Client: What surface does this nanobody cover on its target, a DUF7718 domain-containing protein from Chloroflexota?

The target sequence: MSETQFIVYLDEAQRNRYRHWHIWRFGEITGFLIQYEAFINEQWYPVVRYDATHGQPHRDVLHPDGSQSKEMYSYYNNAEVVTIGKQDIFRNWQQYRASFEREMER

The starting nanobody: QVQLQESGGGLVQAGGSLRLSCAASGTISSDDPMGWYRQAPGKEREFVATIILGYYIYYADSVKGRFTISRDNAKNTVYLQMNSLKPEDTAVYYCAVSKLFGGEKRYWGQGTQVTVSS

The two are predicted to dock like this:
């Protein structure tokens, strides 16, 4: 069993980051966390999360009020969703941040 | 630097419970991942549980439903509540904190022995 974790900053100001965590066992990913995090008002917020907590990979869009919107990736394996989640976050984090900040102003 | 000290280990009968604590000192942030690991004699250290940002919690399959990780940020302390203990849970339990700035740096405690008798 091996465990891999790291962060990558998405901008020069280091106010946006990609978090990566996974557990590798028996030649496959058995658990993972792929997350976009935004630094806003002196703290880090999780904004988008991909994981397989209930045995099925999914995406959670996290809202400032503590609620979340879930999309299931039931027809994908964990390694595929790690790739999908990374690509989604790297391509779309500005849009995710803008939506999150707009919701904070409500 | 970070220093970690585990406590709460001991001898317990199968089916019993123990609560482990790990106090962290030094430069620690609430967004530094913390976790529990264990090593039985002659075996590699294995993952038990992690808590990330106080929101995300993940357990190894072998302990799911029996163990609970939690964190008190005011005390910089992580806990492992271990219920329904089995002889297979016998190991030295280590806590760790990971600092991910500039690449992963992991700090380990010295460990606490947990022995589950049949």
């Amino acid at each position: 069993m091996s465990e891999t974790q790291f962060i990558v900053y998405l901008d020069e100001a280091q106010r946006n980051r990609y978090r990566h965590w996974h557990i590798w066992r028996f030649g496959e990913i058995t658990g993972f966390l792929i997350q976009y995090e935004a630094f806003i008002n002196e703290q880090w917020y999780p904004v988008v999360r991909y994981d397989a907590t209930h045995g099925q990979p999914h995406r959670d869009v996290l809202h400032p009020d503590g609620s979340q919107s879930k999309e299931m990736y039931s027809y994908y394996n964990n390694a595929e969703v790690v790739t999908i989640g990374k690509q989604d976050i790297f391509r779309n984090w500005q849009q995710y941040r803008a939506s999150f900040e707009r919701e904070m102003e409500r | 630097q970070v220093q970690l000290q585990e406590s709460g280990g001991g001898l317990v009968q199968a089916g019993g419970s123990l609560r482990l604590s790990c106090a962290a000192s030094g430069t620690i942030s609430s967004d530094d991942p913390m976790g529990w690991y264990r090593q039985a004699p002659g075996k590699e250290r294995e993952f038990v549980a992690t808590i990330i940002l106080g929101y995300y919690i993940y357990y190894a399959d072998s302990v799911k439903g029996r163990f609970t990780i939690s964190r008190d940020n005011a005390k910089n302390t992580v806990y492992l509540q271990m219920n329904s203990l089995k002889p297979e849970d016998t190991a030295v339990y280590y806590c760790a904190v990971s600092k991910l700035f500039g690449g992963e740096k992991r700090y380990w405690g010295q460990g606490t022995q947990v022995t589950v008798s049949s």

Consultant: It covers a face made mostly of β-strands, with hydrophobic residues such as Ile7, Trp21, Ile23 and Leu33 among polar ones such as Glu3, Gln5, Arg17 and Arg49. Numbering runs sequentially along each chain, without an antibody scheme. All structures and outcomes here are model predictions, plausible but untested.

Client: The first step is Leu100Tyr, in CDR3, where the leucine rests against the target's Gln5, Phe6 and Ile7. Summarise the predicted consequence for binding.

Consultant: Greatly reduced binding is predicted. The model cannot place the variant reliably, so its contacts are unknown. A rigid aromatic ring may fit poorly where the branched leucine sits. The starting sequence remains the working design.

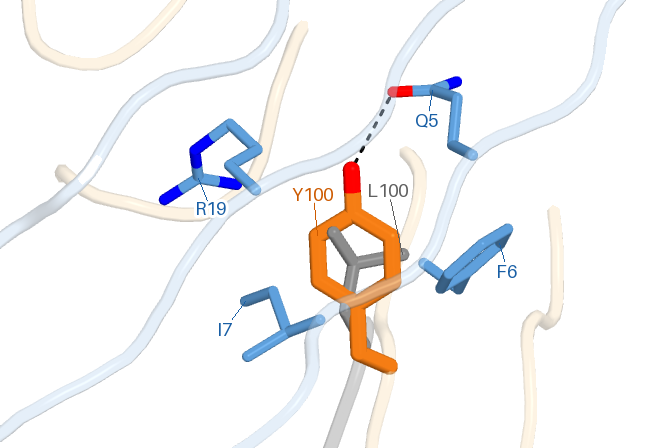
Leu100Tyr beside the target's Gln5, Phe6 and Ile7, with the old side chain gray, the new one orange and target residues blue. These views use one predicted model apiece and draw its polar contacts as dashes; some don't hold up in repeat predictions, and the text doesn't count them.

Client: In CDR2, Tyr58 lies against the target's Trp21 and Gly31 and hydrogen-bonds to the Thr30 backbone. If you tried Tyr58Arg, what would you anticipate?

Consultant: A steep decline in predicted binding, with no dependable pose. Arginine can donate hydrogen bonds, but probably cannot replace the ring's packing. Tyr58 stays.

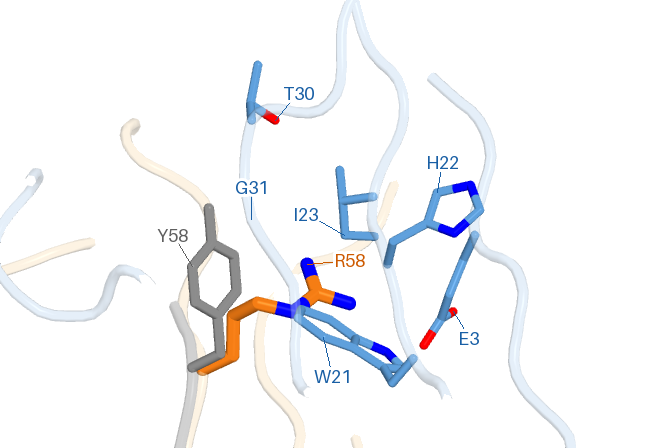
Tyr58Arg, laid onto the earlier pose, near the target's Trp21, Thr30 and Gly31.

Client: Leu100Gly removes the side chain touching the target's Gln5, Phe6 and Ile7. How does it stack up against the working design?

Consultant: Far behind in the prediction, and its placement is uncertain. Glycine offers no side chain to bury and probably loosens the loop, so we keep leucine.

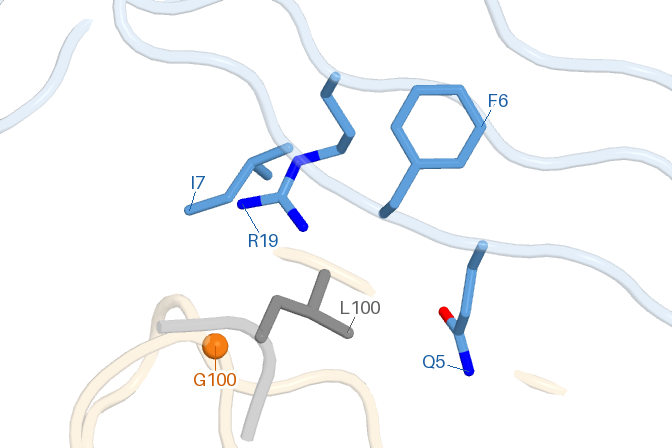
Leu100Gly, laid onto the earlier pose, beside the target's Gln5, Phe6 and Ile7.

Client: Tyr55, in CDR2, leans on the target's Pro46. What is the predicted effect of Tyr55Asp?

Consultant: Enhanced binding is predicted. Asp55 forms a salt bridge with the target's Arg49, which plausibly outweighs losing the proline contact and the binder's Leu53 contact with Arg19. This becomes the working design.

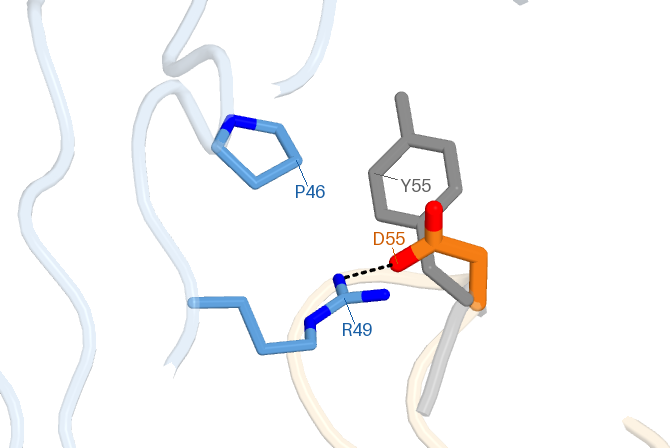
Tyr55Asp with the target's Pro46 and Arg49.

Client: Ile52, also in CDR2, touches the target's Arg19, Trp21 and Leu33, while Asp55 pairs with Arg49. What would you expect from Ile52Met with Asp55Gly?

Consultant: An improvement in predicted binding, and both edits carry forward. Met52 keeps Trp21 and Leu33 but leaves Arg19, and Gly55 has no lasting target contact. Those losses don't explain the gain. Methionine's flexibility or glycine's backbone freedom may help the loop settle, but neither edit can be credited alone.

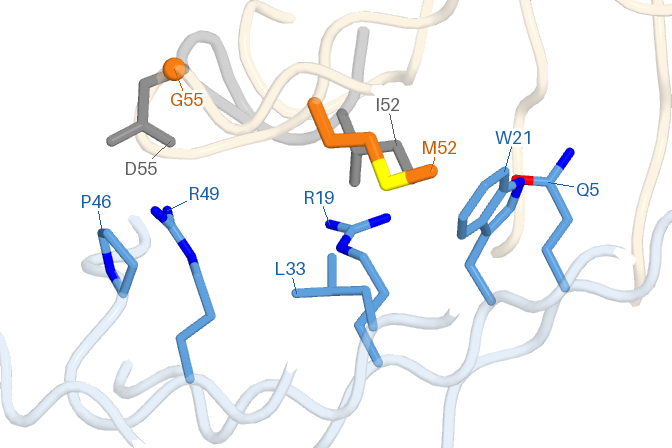
Ile52Met and Asp55Gly near the target's Arg19, Trp21, Leu33 and Arg49.

Client: Tyr58 still meets the target's Trp21, Gly31 and Thr30 backbone, and Leu100 touches Gln5 and Ile7. How does Tyr58Asn with Leu100Arg compare?

Consultant: It is predicted to fall far behind, with no trustworthy pose. Two packing residues turn polar together, so either or both could be responsible. Neither edit is kept.

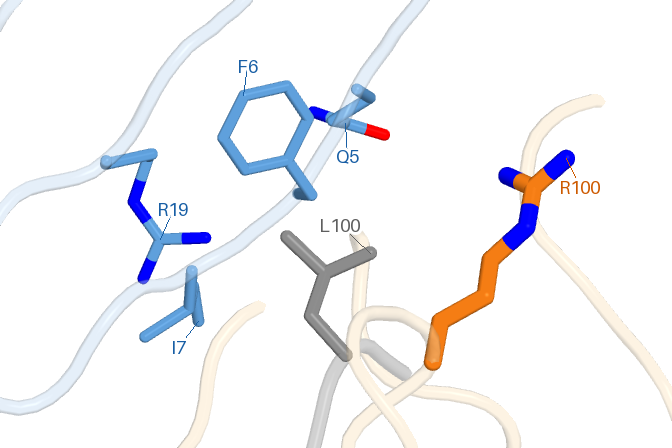
Leu100Arg beside the target's Gln5, Phe6 and Ile7.

Client: In CDR2, Leu53 now contacts the target's Glu37, Trp44 and Pro46, and makes a backbone hydrogen bond to Gln35. In CDR3, Phe101 touches the target's Tyr9. Summarise the prediction for Leu53Val with Phe101Trp.

Consultant: Much weaker binding is expected, and no clear pose emerges. Valine may be too short, or tryptophan too bulky, but this pair cannot tell us which. The working design stands.

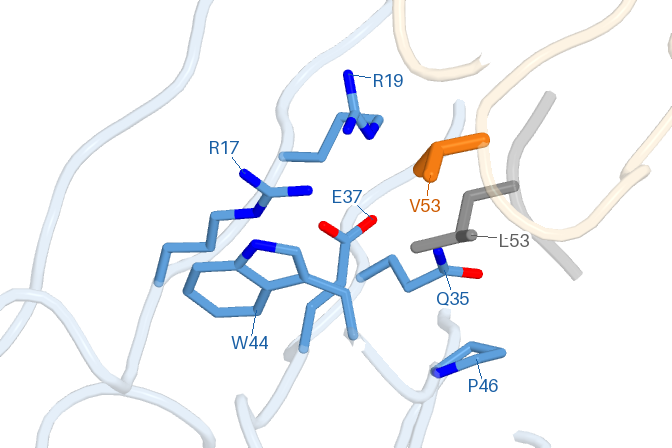
Leu53Val near the target's Gln35, Glu37, Trp44 and Pro46.

Client: Asp31, in CDR1, has a salt bridge to the target's Arg17 and a backbone hydrogen bond to Arg19. What would you anticipate from Asp31Glu?

Consultant: An improvement in modelled binding, so Glu31 joins the working design. Both contacts persist, and the binder's framework Asp61 gains a salt bridge to the target's Arg25. Glutamate's extra reach may let it meet Arg17 while the binder sits more comfortably.

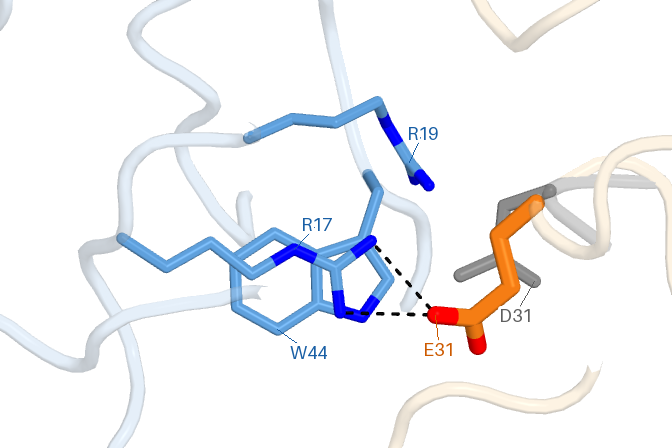
Asp31Glu with the target's Arg17, Arg19 and Trp44.

Client: Phe101 rests on the target's Tyr9. Where does Phe101Leu stand against the working design?

Consultant: Roughly level, by prediction. Leucine also packs against Tyr9, suggesting that a ring is unnecessary here. The binder's Asp61 loses its bridge to Arg25 without evident cost, so that bridge may matter little. We retain Phe101.

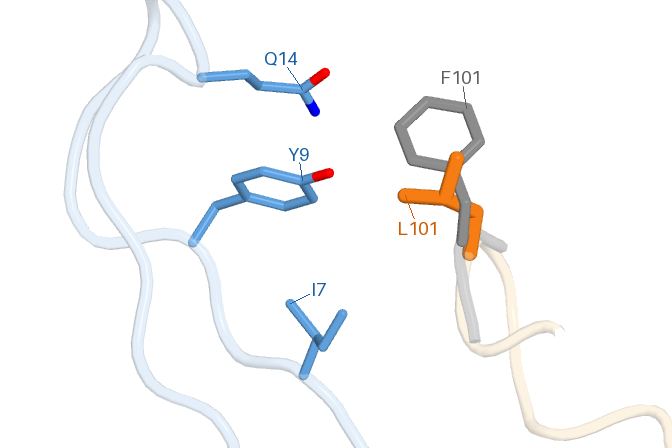
Phe101Leu near the target's Ile7, Tyr9 and Gln14.

Client: Glu31 engages the target's Arg17 and Arg19, and Arg106, in CDR3, pairs with the target's Glu3. What is the predicted consequence of Glu31Asp with Arg106Tyr?

Consultant: Sharply reduced binding is predicted, and both edits are dropped. Asp31 keeps the same partners, while Tyr106 trades the salt bridge for hydrogen bonds to Glu3 and Gln5. The binder's Glu104 loses its hydrogen bond to Gln5, and the Asp61 bridge goes. Losing the charge pair at Glu3 probably hurts, though returning to aspartate also undoes an earlier gain.

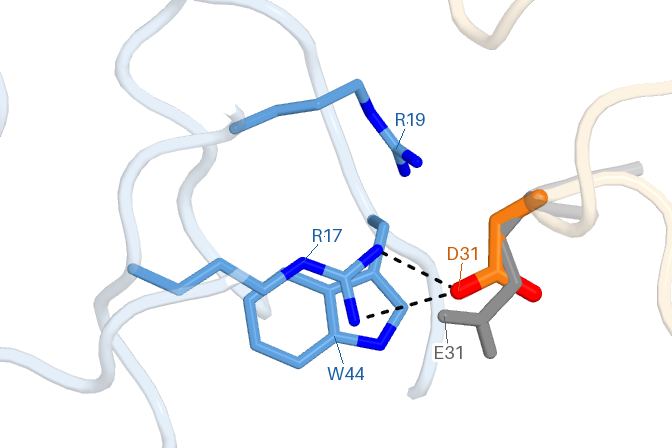
Glu31Asp with the target's Arg17, Arg19 and Trp44.

Client: Ser98, in CDR3, hydrogen-bonds to the target's Gln5. If you tried Ser98Asn, what would you expect?

Consultant: A large decline in predicted binding. Asn98 touches Gln5 without that hydrogen bond. The binder also loses Glu104's bond to Gln5, Leu100's contact with Phe6 and the Asp61 bridge. The larger amide seems to crowd a closely fitted polar network, so serine stays.

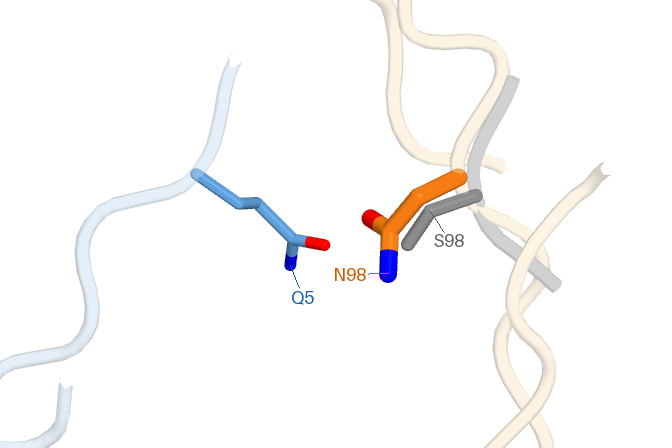
Ser98Asn with the target's Gln5.

Client: Tyr56, in CDR2, contacts the target's Trp21, Leu33, Arg49 and Asp51 and hydrogen-bonds to the Phe32 backbone. How does Tyr56Leu stack up?

Consultant: It trails badly in the prediction and is set aside. Leu56 touches Leu33, Arg49 and Thr53, but loses Trp21, Asp51 and the hydrogen bond; the Asp61 bridge also disappears. Hydrophobicity alone seems insufficient without tyrosine's reach and hydroxyl.

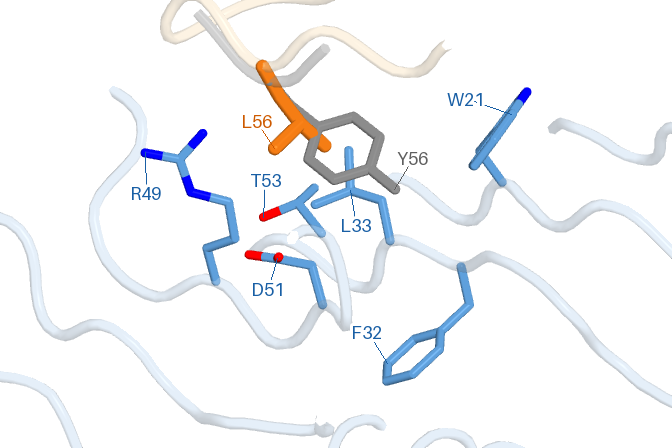
Tyr56Leu among the target's Trp21, Phe32, Leu33, Arg49, Asp51 and Thr53.

Client: Gly54, in CDR2, makes a backbone hydrogen bond to the target's Arg49. Tyr58 covers Trp21, Ile23 and Gly31 and bonds to the Thr30 backbone. Summarise the prediction for Gly54Pro with Tyr58Ile.

Consultant: Greatly weakened binding is expected. Pro54 touches Pro46 instead of bonding to Arg49, and Ile58 reaches only Trp21 and Thr53. The binder's Tyr56 gains a hydrogen bond to Asp51, but Glu31 and Leu53 lose their backbone bonds and Thr50 leaves Trp21. The interface appears to shift, whether from proline's stiffness, the missing ring or both. Neither edit carries forward.

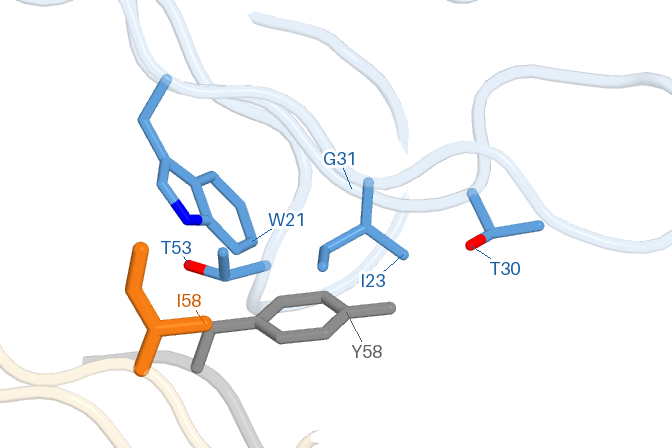
Tyr58Ile near the target's Trp21, Ile23, Thr30, Gly31 and Thr53.

Client: What would you anticipate from Tyr56Gln, replacing the residue that spans the target's Trp21, Leu33, Arg49 and Asp51 and bonds to the Phe32 backbone?

Consultant: A severe drop in predicted binding, with the pose unresolved. Glutamine can hydrogen-bond but lacks a broad flat face. Together with the leucine result, this suggests the site needs tyrosine's combination of packing and polarity. Tyr56 remains.

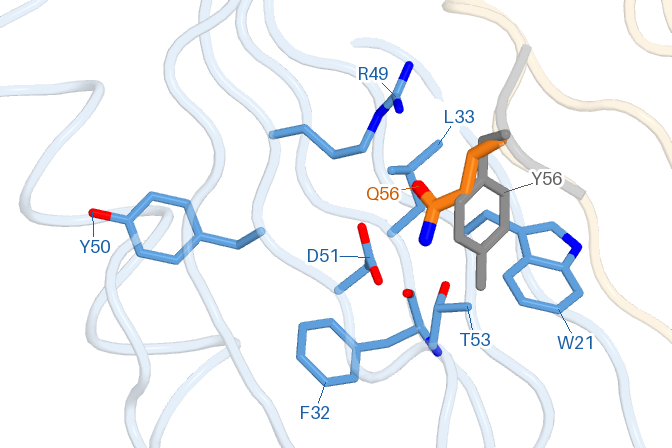
Tyr56Gln, laid onto the earlier pose, near the target's Trp21, Phe32, Leu33, Arg49 and Asp51.

Client: How does Tyr58Leu compare, given tyrosine's contacts with the target's Trp21, Ile23, Gly31 and Thr30 backbone?

Consultant: Far behind on predicted binding. Leu58 keeps only Trp21. The binder also loses Gly54's bond to Arg49, Tyr56's contact with Trp21 and the Asp61 bridge. Tyr58 probably helps position its neighbours as well as making its own contacts, and it stays.

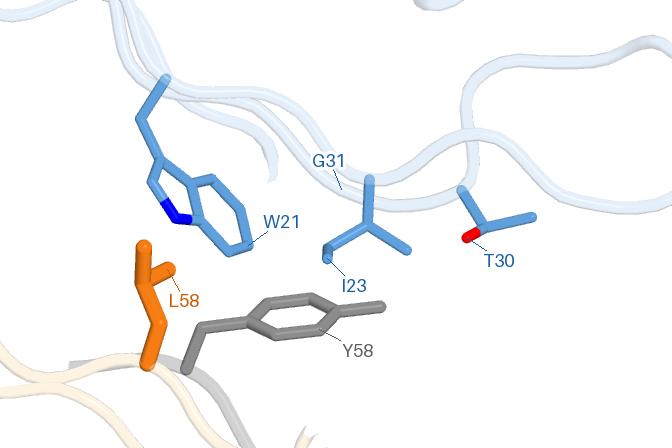
Tyr58Leu near the target's Trp21, Ile23, Thr30 and Gly31.

Client: With Tyr58 making those same contacts and Leu100 against the target's Gln5, Phe6 and Ile7, what is the predicted effect of Tyr58Thr with Leu100Phe?

Consultant: Much reduced binding is predicted, with no reliable placement. Threonine's hydroxyl probably falls short of where tyrosine's reaches, and phenylalanine may fit as poorly as tyrosine at position 100. Their effects cannot be separated, and the working design is unchanged.

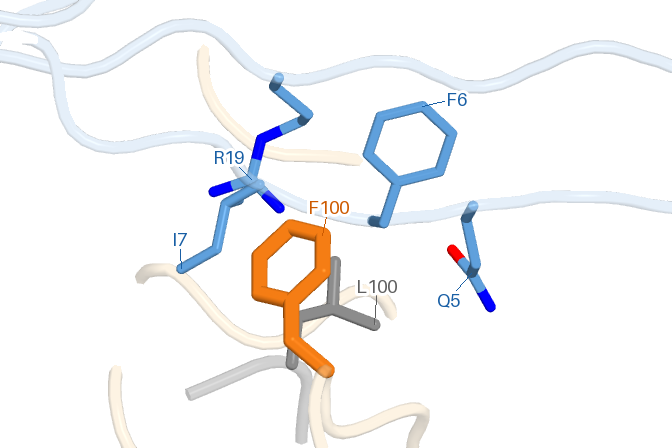
Leu100Phe, laid onto the earlier pose, beside the target's Gln5, Phe6 and Ile7.

Client: Which design comes out best overall?

Consultant: The one carrying Asp31Glu, Ile52Met and Tyr55Gly relative to the start. It is predicted to bind far better, with a confidently modelled interface.

Its sequence: QVQLQESGGGLVQAGGSLRLSCAASGTISSEDPMGWYRQAPGKEREFVATIMLGGYIYYADSVKGRFTISRDNAKNTVYLQMNSLKPEDTAVYYCAVSKLFGGEKRYWGQGTQVTVSS

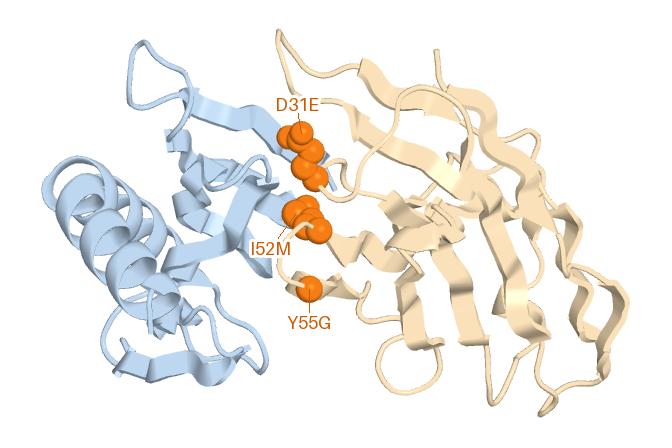
The final complex, with the target pale blue, the binder pale orange and side chains that differ from the start as orange spheres.

Client: So what does this target want from a binder?

Consultant: The predictions favor hydrophobic cover around the target's Trp21, supplied by the binder's Phe47, Thr50, Met52, Tyr56 and Tyr58. Both tyrosines offer a ring for packing and a hydroxyl that can reach the target's backbone. Nearby, the predictions favor leaving Leu53 and Gly54 in place and accept glycine at 55.

At the target's Gln5, Phe6 and Ile7, they favor a medium, branched hydrophobe, Leu100, with small Ser98 and Glu104 hydrogen-bonding to Gln5. Position 101 accepts phenylalanine or leucine. Opposite charges complete the interface: Glu31, preferred over aspartate, faces the target's Arg17, and Arg106 faces Glu3.

Avoid aliphatic or polar substitutes for Tyr56 and Tyr58, a ring or glycine at 100, and extra bulk at 98. Be cautious about removing Arg106's charge, although that is only tried alongside another edit.